Researcher: What does the surface that this binder covers look like? The target is 4-diphosphocytidyl-2-C-methyl-D-erythritol kinase from Hamiltonella defensa, an enzyme of bacterial isoprenoid synthesis, and the binder is a small protein of 85 residues. The two starting sequences are these.

Target: MKQVWASPAKLNVFLYITGQQPDGYHQLQTLFIFLNYGDEITIVPRQDEQILLMTPIPNVSHDQNLVVRAARLLQQQPGKKSQTGSLPRGAEISIKKYVPIGGGLGGGSSNAATVLLALNHLWGFNFSEDELAVLGLKLGADVPVFIYGNSAFAEGVGDRLQPVEWPLKWYLVLYSDVKISTKMIFSDPELKRNTPRRSLSTLLAAPYHNDCEPVVRKRFPKVDELLSWISQYAPARLTGTGACIFSEFNTESEARDILEKVPKGIYGFVASSTQISPLKKDFLDVRSQIS
Starting binder: DRDRRKRRLRERFLSLFNDSGFYSRYFRDEEDAEKFKEFLRRNPSVFNLLLDVTLDRMDENDLSEDEALATFFRLFGIFQFFFIR

The predicted pose of the binder on its target:
Amino acid sequence: MKQVWASPAKLNVFLYITGQQPDGYHQLQTLFIFLNYGDEITIVPRQDEQILLMTPIPNVSHDQNLVVRAARLLQQQPGKKSQTGSLPRGAEISIKKYVPIGGGLGGGSSNAATVLLALNHLWGFNFSEDELAVLGLKLGADVPVFIYGNSAFAEGVGDRLQPVEWPLKWYLVLYSDVKISTKMIFSDPELKRNTPRRSLSTLLAAPYHNDCEPVVRKRFPKVDELLSWISQYAPARLTGTGACIFSEFNTESEARDILEKVPKGIYGFVASSTQISPLKKDFLDVRSQIS
Amino acid sequence: DRDRRKRRLRERFLSLFNDSGFYSRYFRDEEDAEKFKEFLRRNPSVFNLLLDVTLDRMDENDLSEDEALATFFRLFGIFQFFFIR
């Protein structure tokens, strides 16, 4: 029985804020790509109905709450019968965190998606990806993109998703100990909110930018210093609202050479992009082995 | 109760499917809107879950039914390109 599941990171290749709706939600144009890098989530079904987070992290972070919330959300779905015949629908969940919390890499949403997909399989509920994606909206706006597991162009308030072909590239992702609230960045009065909407083909042909980056650099000197430091080696951009930054390369060795030069107190990793997320590949491998 | 609220919201949503102004607010064009409507007709379990999510957001923000319909249509756009492929 499979117990260890991938929980991949994402990058925002670009992020443009194209407006704000009257209800306060920001309109965006952003491109999500998946990395061959992420958390590892171990899930062991229980004989009772308890949902236990075995990695003892207090209920103080959004990421931790999302994992338990995801399991309980699925557990409480009316009218679903376990195909395994087990009446108790509990789980022990352990997280090996490799993705920094609040880093703009989608760690919490990725963890939630992993739990939904894995428990849907382990409990034998047979929800479709579309059903799991809708359930995932109760946990976070980004959870559906992790459930579908394809690189995607997102528009509006995240309400239009288009699958996108993305080439194999290598990414150097760097971060410090800074935590950034998405809400704080989107509330900043200096945030640019009027970038013109463009077609995907136009956006892909233009230089990439993240409209959150100027505000983040101003409010968080450590991120500003990190972007300045990496600029001597390669162009770099913020992902999401930060605090992670990234640079793109054609080869792994280019990225690793720079990673070896990072100052003390700066952390990072090198990962390739992938068209299909590692979580999606876990399910493809399960199908190919069962026949 | 919650089931009654969902049935009312579903009826309101279905009545708006024939509103010509509906397409310009939430869809790029009429073809995409029709594909989405057909998807929901063929997938009533997904439709029901979307209504659940809409109700949760109404309760969080103390919204009227009309405000809830606007919230519902914002939510379904997230899946638009995946559903119609």

Modeller: It is a greasy patch with charged edges. Target helices supply the nonpolar centre, with A133, V134, L137, P144 and Y148. Target D130 and E131 make one side acidic, target K138 adds a positive charge, and a nearby target strand brings R160, L161, Q162 and P163. The binder lays its helices 3, 4 and 5 over this. In the starting design, binder F79 sits in the nonpolar centre, binder L49, L50 and V53 lie along the target helix, and binder D56 pairs with target K138. Every structure here is modelled, and every statement about binding is a computed forecast, not a laboratory result.

Researcher: The first step makes two swaps in helix 3 together, A33M and F39Y. How does the pair do?

Modeller: It ranks better than the starting design, so both swaps enter the working design. M33, like A33 before it, has no steady contact with the target. F39 rests against target D130, whereas Y39 hydrogen-bonds to it. A polar hydroxyl plausibly suits an acidic neighbour better than a bare ring does, but the swaps came together, so neither can claim the gain alone.

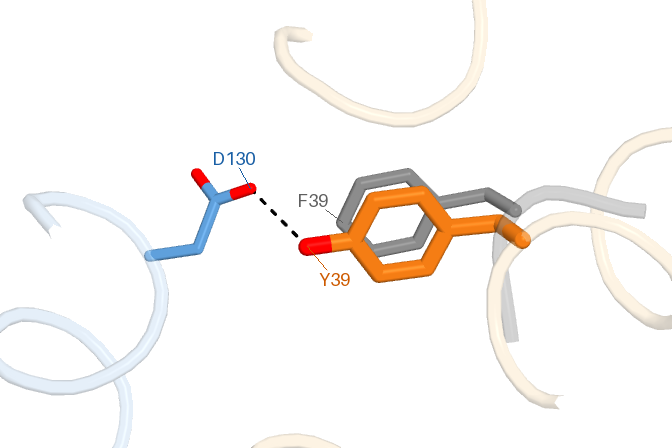
F39Y beside target D130, with the old side chain in gray, the new one in orange and the target residue in blue. Only one of the repeated predictions is pictured each time, with dashes for its possible hydrogen bonds; the text goes by what most predictions agree on, which may be fewer bonds.

Researcher: Next is V53E, in helix 4. Does a negative charge help there?

Modeller: The swap is predicted to be harmless, no more: it ranks about level, and V53 stays in the working design. V53 touches target V134 and K138. E53 gives up V134 and forms a salt bridge with K138. The likely reading is an even trade, a nonpolar contact for a charged one.

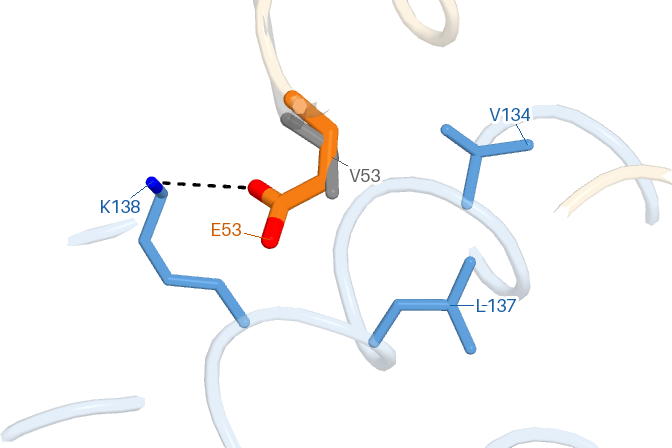
V53E, drawn with target residues V134, L137 and K138.

Researcher: And V53Y, which puts a large aromatic side chain at the same position?

Modeller: No real change here either, so the working design keeps V53. Y53 still touches target K138, but it exchanges V134 for L137, another nonpolar residue of the same target helix. Swapping one greasy neighbour for another probably leaves the modelled interaction about as strong as it was.

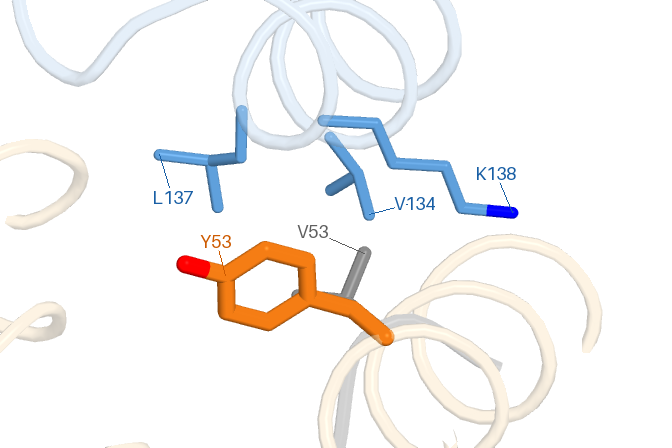
V53Y, drawn with target residues V134, L137 and K138.

Researcher: Back in helix 3, the swap is Y39H, replacing the tyrosine now in the working design. Can histidine stand in for it?

Modeller: Not well: Y39H ranks worse and is dropped. The hydrogen bond to target D130 is still there with H39, so its loss cannot be the explanation. Histidine has a smaller ring than tyrosine, which may matter, but the listed contacts do not settle it. What the step does show is that keeping this hydrogen bond is not enough by itself.

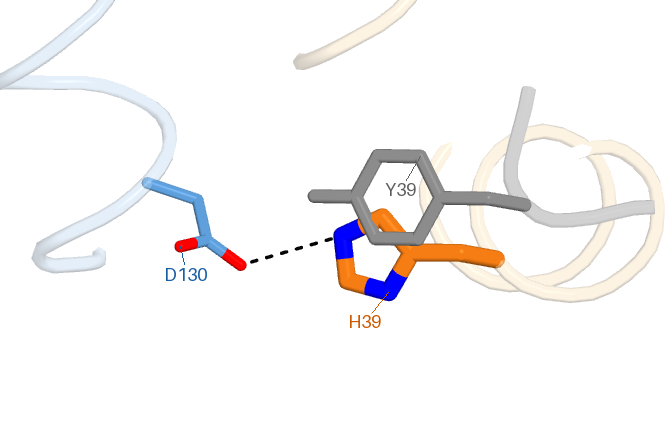
Y39H, drawn with target residue D130.

Researcher: L50W is a swap in helix 4, from a medium-sized nonpolar side chain to the largest aromatic one. What happens?

Modeller: The ranking hardly moves, and L50 remains in the working design. Both L50 and W50 lie against target V134. Since both are largely nonpolar, the model plausibly finds little to choose between them, and the extra size brings no new target contact.

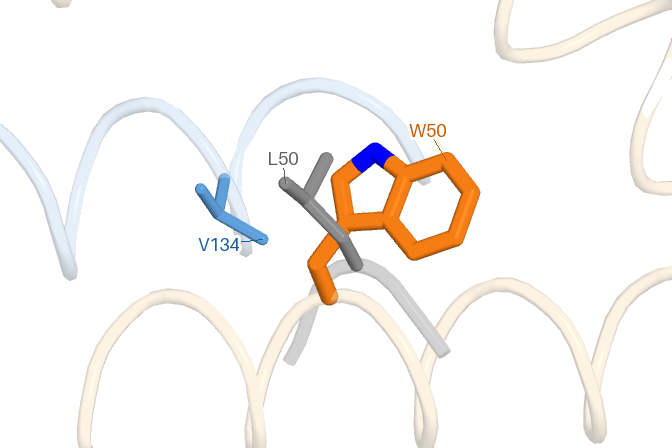
L50W, drawn with target residue V134.

Researcher: Now a drastic change of character in helix 5: F81D, an aromatic ring for a small acid.

Modeller: This one ranks far better, and D81 joins the working design. F81 lies against target Y148, L161, Q162 and P163. D81 lets most of those go, keeps Q162 and forms a salt bridge with target R160. Opposite charges are the natural explanation: this edge of the site offers a positive partner that phenylalanine could not use. In the same model, binder S45 and V46 also gain contacts with target D130 and E131, so the benefit may not all arise at position 81.

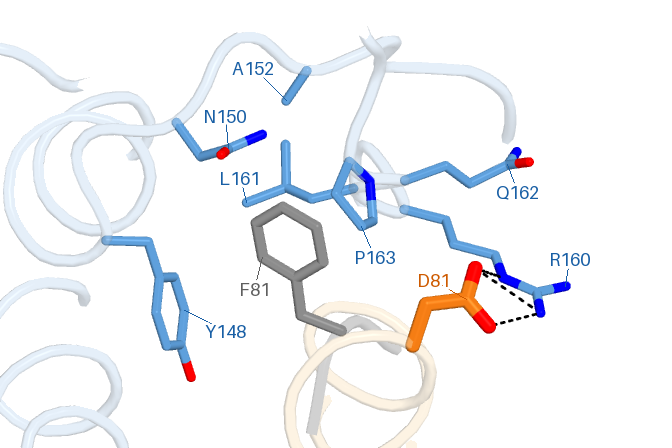
F81D, drawn with target residues Y148, N150, A152, R160, L161, Q162 and P163.

Researcher: The next step pairs Y39N in helix 3 with Q80L in helix 5. How does the double swap fare?

Modeller: It is predicted to bind much more weakly than the working design, which stays unchanged. Y39 hydrogen-bonds to target D130, while N39 reaches nothing steadily. Q80 has no steady target contact, and L80 gains only a marginal one with target R160. The missing hydrogen bond is a reasonable suspect, but this step cannot divide the blame between the two swaps.

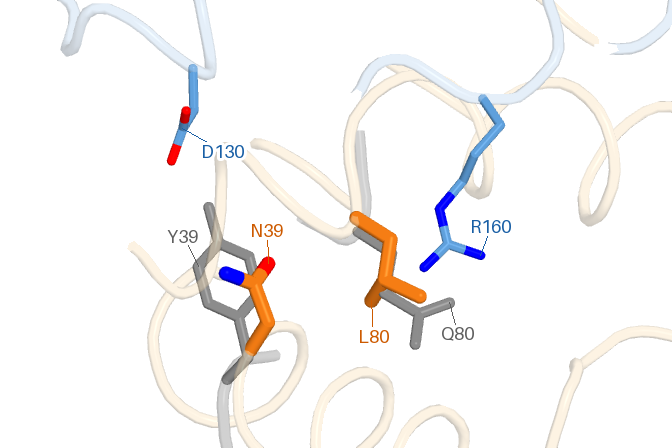
Y39N and Q80L, drawn with target residues D130 and R160.

Researcher: Two neighbours in helix 5 change together next, F82Y and F83L. One keeps its ring and gains a hydroxyl, the other loses its ring. Where does that land?

Modeller: About level with the working design, so neither is adopted. Y82 keeps the contacts F82 has with target Y148, L161 and P163, and L83 still lies against target D130 as F83 does. Elsewhere the picture is mixed: binder D52 and V53 gain contacts with target K138 and L137, while Y39 loses its hydrogen bond to D130. A gain and a loss could be cancelling out, though a paired step cannot show that.

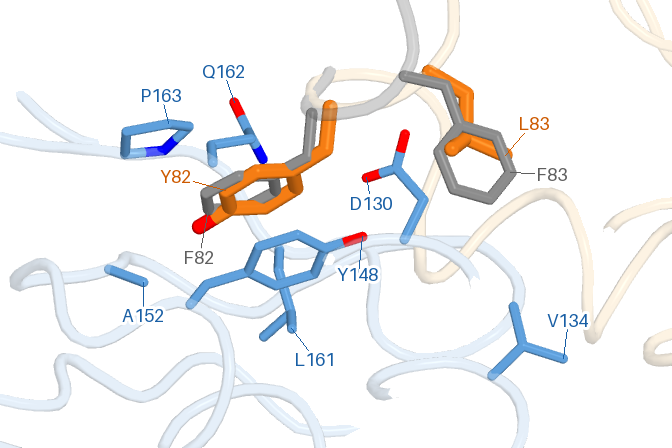
F82Y and F83L, drawn with target residues D130, V134, Y148, A152, L161, Q162 and P163.

Researcher: R2W in helix 1 and D56E in helix 4 come as another pair. The first removes a positive charge, the second lengthens an acid. Any effect?

Modeller: Together they are predicted to be harmless, with no clear gain, and the working design stands. R2 sits near target K138, a like charge, and W2 has no steady target contact. D56 and E56 both form a salt bridge with K138. Keeping the acid probably preserves the main attraction here, and relieving the mild repulsion at R2 brings no visible reward.

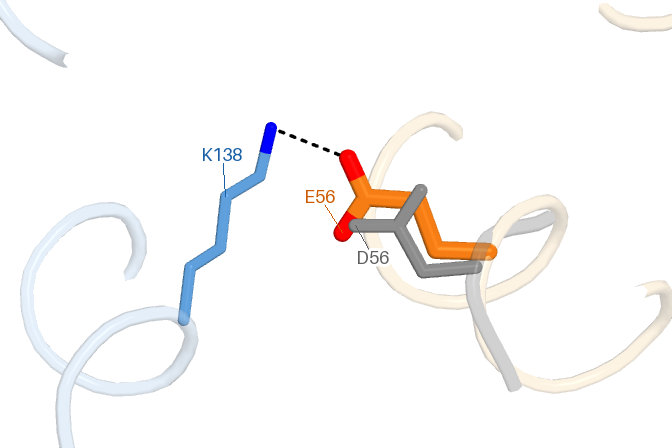
D56E, drawn with target residue K138.

Researcher: F79Y goes to the middle of the interface, in helix 5. It adds just one hydroxyl. Is that tolerated?

Modeller: No, it ranks far worse, and F79 stays. F79 is surrounded by target A133, V134, L137, P144 and Y148. Y79 makes a hydrogen bond to the backbone of target A141, but keeps only P144 from that group and picks up L161. The likely cost is the polar hydroxyl in a nonpolar pocket: one hydrogen bond does not repay the greasy contacts given up.

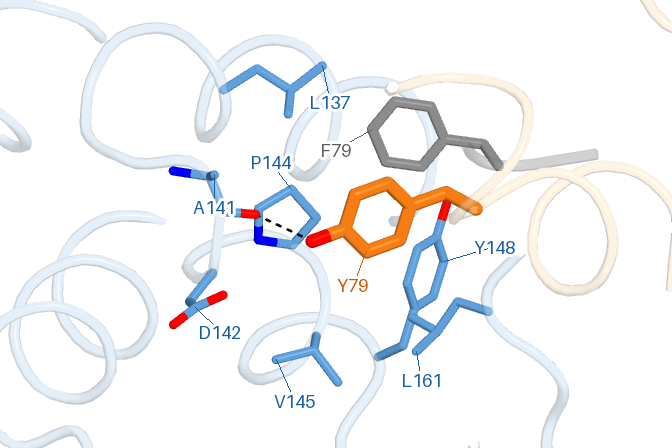
F79Y, drawn with target residues L137, A141, D142, P144, V145, Y148 and L161.

Researcher: In helix 4, V46D replaces a small nonpolar side chain with an acid. An acid served well at position 81; does it here?

Modeller: Here it is predicted to be very harmful, and V46 is retained. V46 lies against target D130 and E131, both acidic. A third negative charge beside them should be repelled, which is the probable reason. The model gives no dependable placement for the V46D complex, so contacts for D46 cannot be read. The contrast with D81, which faces target R160, is one of local charge.

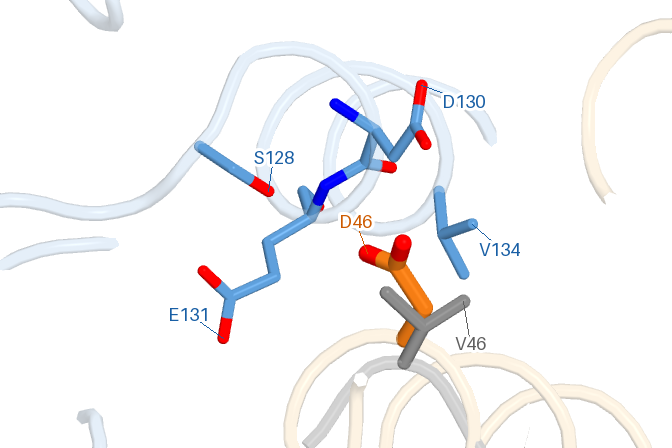
V46D laid onto the earlier design's pose, drawn with target residues S128, D130, E131 and V134.

Researcher: Y39L takes helix 3 to a purely nonpolar side chain, this time as a single swap. What does it do?

Modeller: The modelled interaction gets much weaker, and Y39 holds its place. L39 has no steady target contact, so the hydrogen bond to target D130 is gone. A nonpolar side chain has little to offer an acid, which fits the drop. A new salt bridge between binder R85 and target E129 does not rescue the design.

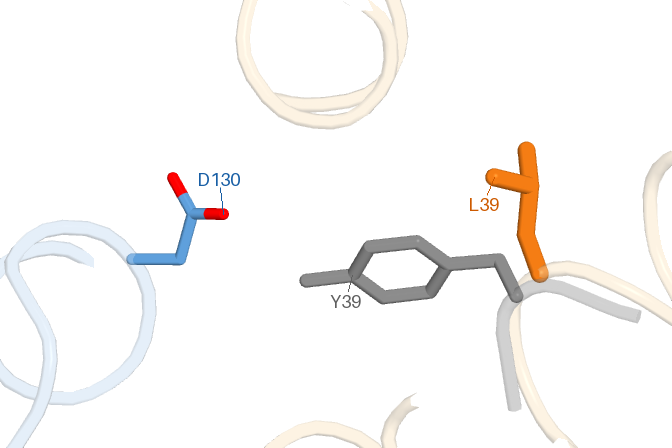
Y39L, drawn with target residue D130.

Researcher: Since target D130 is acidic, F83R in helix 5 would put a positive charge next to it. Does that pay?

Modeller: The swap ranks far worse despite making exactly that salt bridge, so F83 remains. R83 touches target D130, as F83 does, and pairs with its charge. Even so, binder S45 and V46 lose contacts with target E131 and D130. Losing the nonpolar ring probably costs more than the new charge pair returns.

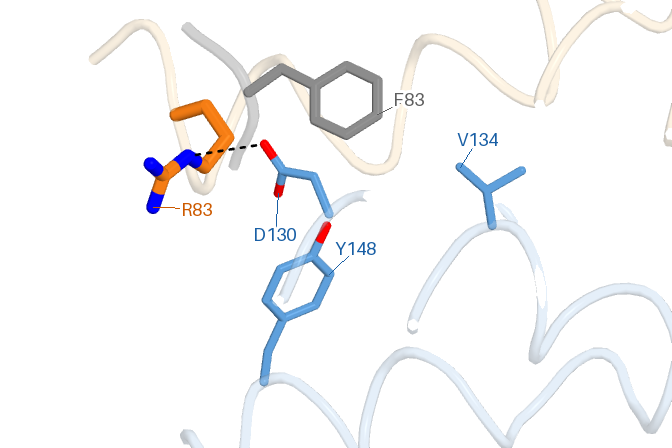
F83R, drawn with target residues D130, V134 and Y148.

Researcher: Position 50 in helix 4 comes up again with L50Y. Tryptophan was neutral there earlier; is tyrosine?

Modeller: Far from it: L50Y is predicted to bind much more weakly, and L50 is kept. Y50 lies against target V134 just as L50 does, so its own contact does not explain the fall. Binder S45 loses its touch on target E131 and I78 its touch on G158, while a few contacts appear elsewhere. A polar hydroxyl near a nonpolar residue may be unwelcome, but that is tentative. The tryptophan was also judged in an earlier working design, before D81 was present.

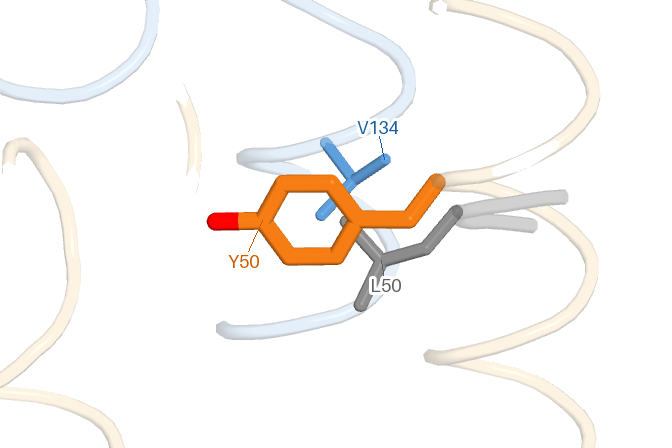
L50Y, drawn with target residue V134.

Researcher: F82Y returns in helix 5, now without F83L beside it. How does it rank alone?

Modeller: It ranks better, and Y82 enters the working design. The target contacts are the same before and after: Y148, L161 and P163. The ring therefore seems to keep its role, but the listed contacts do not reveal what the added hydroxyl contributes. With F83 left in place the swap helps, which hints that F83L was holding back the earlier pair.

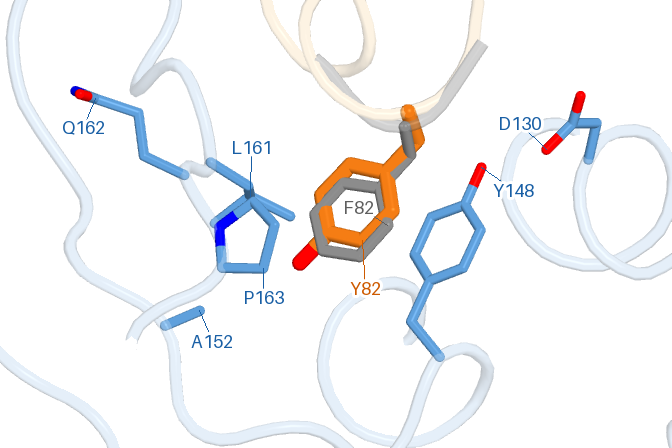
F82Y, drawn with target residues D130, Y148, A152, L161, Q162 and P163.

Researcher: F79M tests the central position with a flexible, nonpolar side chain. Can it replace the ring?

Modeller: It cannot, by this prediction: the swap ranks far worse, and F79 stays. M79 touches the same target residues as F79, namely A133, V134, L137, P144 and Y148, so a list of neighbours misses the difference. Methionine has no aromatic ring, and that is the likeliest loss. Binder I78 also lets go of target L137.

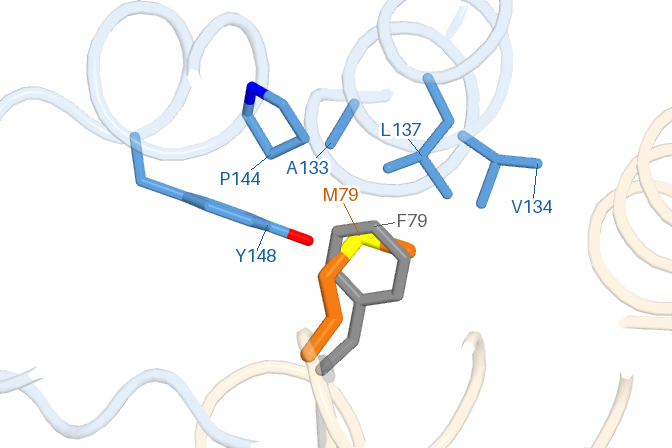
F79M, drawn with target residues A133, V134, L137, P144 and Y148.

Researcher: F83K puts lysine where arginine was tried. Does the other positive side chain do any better?

Modeller: It too ranks far worse, and the working design keeps F83. K83 forms a salt bridge with target E129 and touches D130 and Y148, while binder S45 and V46 lose contacts with E131 and D130. As with arginine, attraction to an acid does not seem to make up for the missing nonpolar ring.

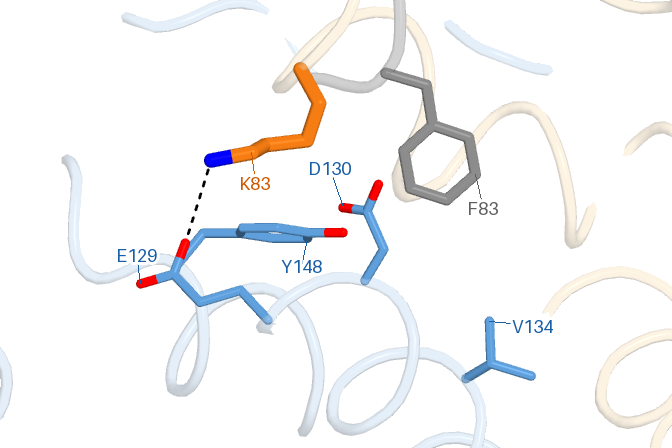
F83K, drawn with target residues E129, D130, V134 and Y148.

Researcher: Which design stands as the overall best, then?

Modeller: The one carrying A33M, F39Y, F81D and F82Y. It ranks far better than the start, and its modelled interface is a confident one.

Final binder: DRDRRKRRLRERFLSLFNDSGFYSRYFRDEEDMEKFKEYLRRNPSVFNLLLDVTLDRMDENDLSEDEALATFFRLFGIFQDYFIR

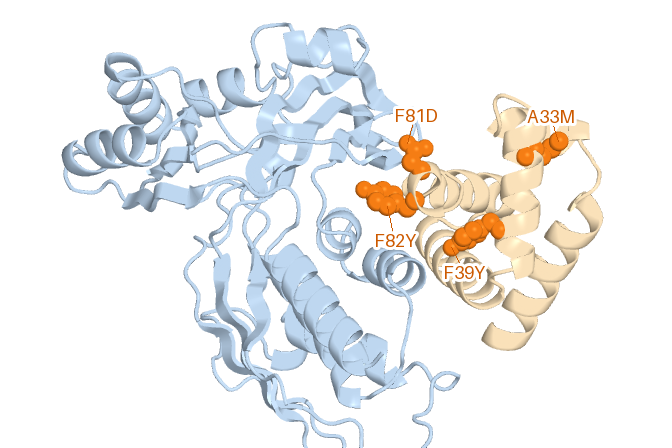
The whole final complex, with the target in pale blue, the binder in pale orange and the side chains that differ from the start as orange spheres.

Researcher: What does this target want from a binder?

Modeller: The predictions favor a nonpolar core with charges matched around it. At binder position 79, they favor phenylalanine among target A133, V134, L137, P144 and Y148; both a hydroxyl and a flexible methionine are costly. Position 83 wants a nonpolar side chain beside target D130, best kept as phenylalanine: arginine and lysine both fail there, while leucine was seen only in a pair. Position 82 favors tyrosine against target Y148, L161 and P163, for reasons the contacts leave open.

Researcher: And the polar positions?

Modeller: Position 81 favors an acid facing target R160, and position 56 an acid facing target K138, though there the longer acid was tried only in a pair. Position 39 favors tyrosine by target D130; histidine is worse despite its hydrogen bond, and leucine is much worse. Position 46 should stay nonpolar, since an acid there meets target D130 and E131. Position 50 suits leucine, with tyrosine to be avoided, and position 53 is forgiving. The value of M33 remains unproven, because it arrived with Y39. Above all, avoid reading a new hydrogen bond or salt bridge as a gain in itself: at positions 79 and 83 such bonds come with much weaker predicted binding.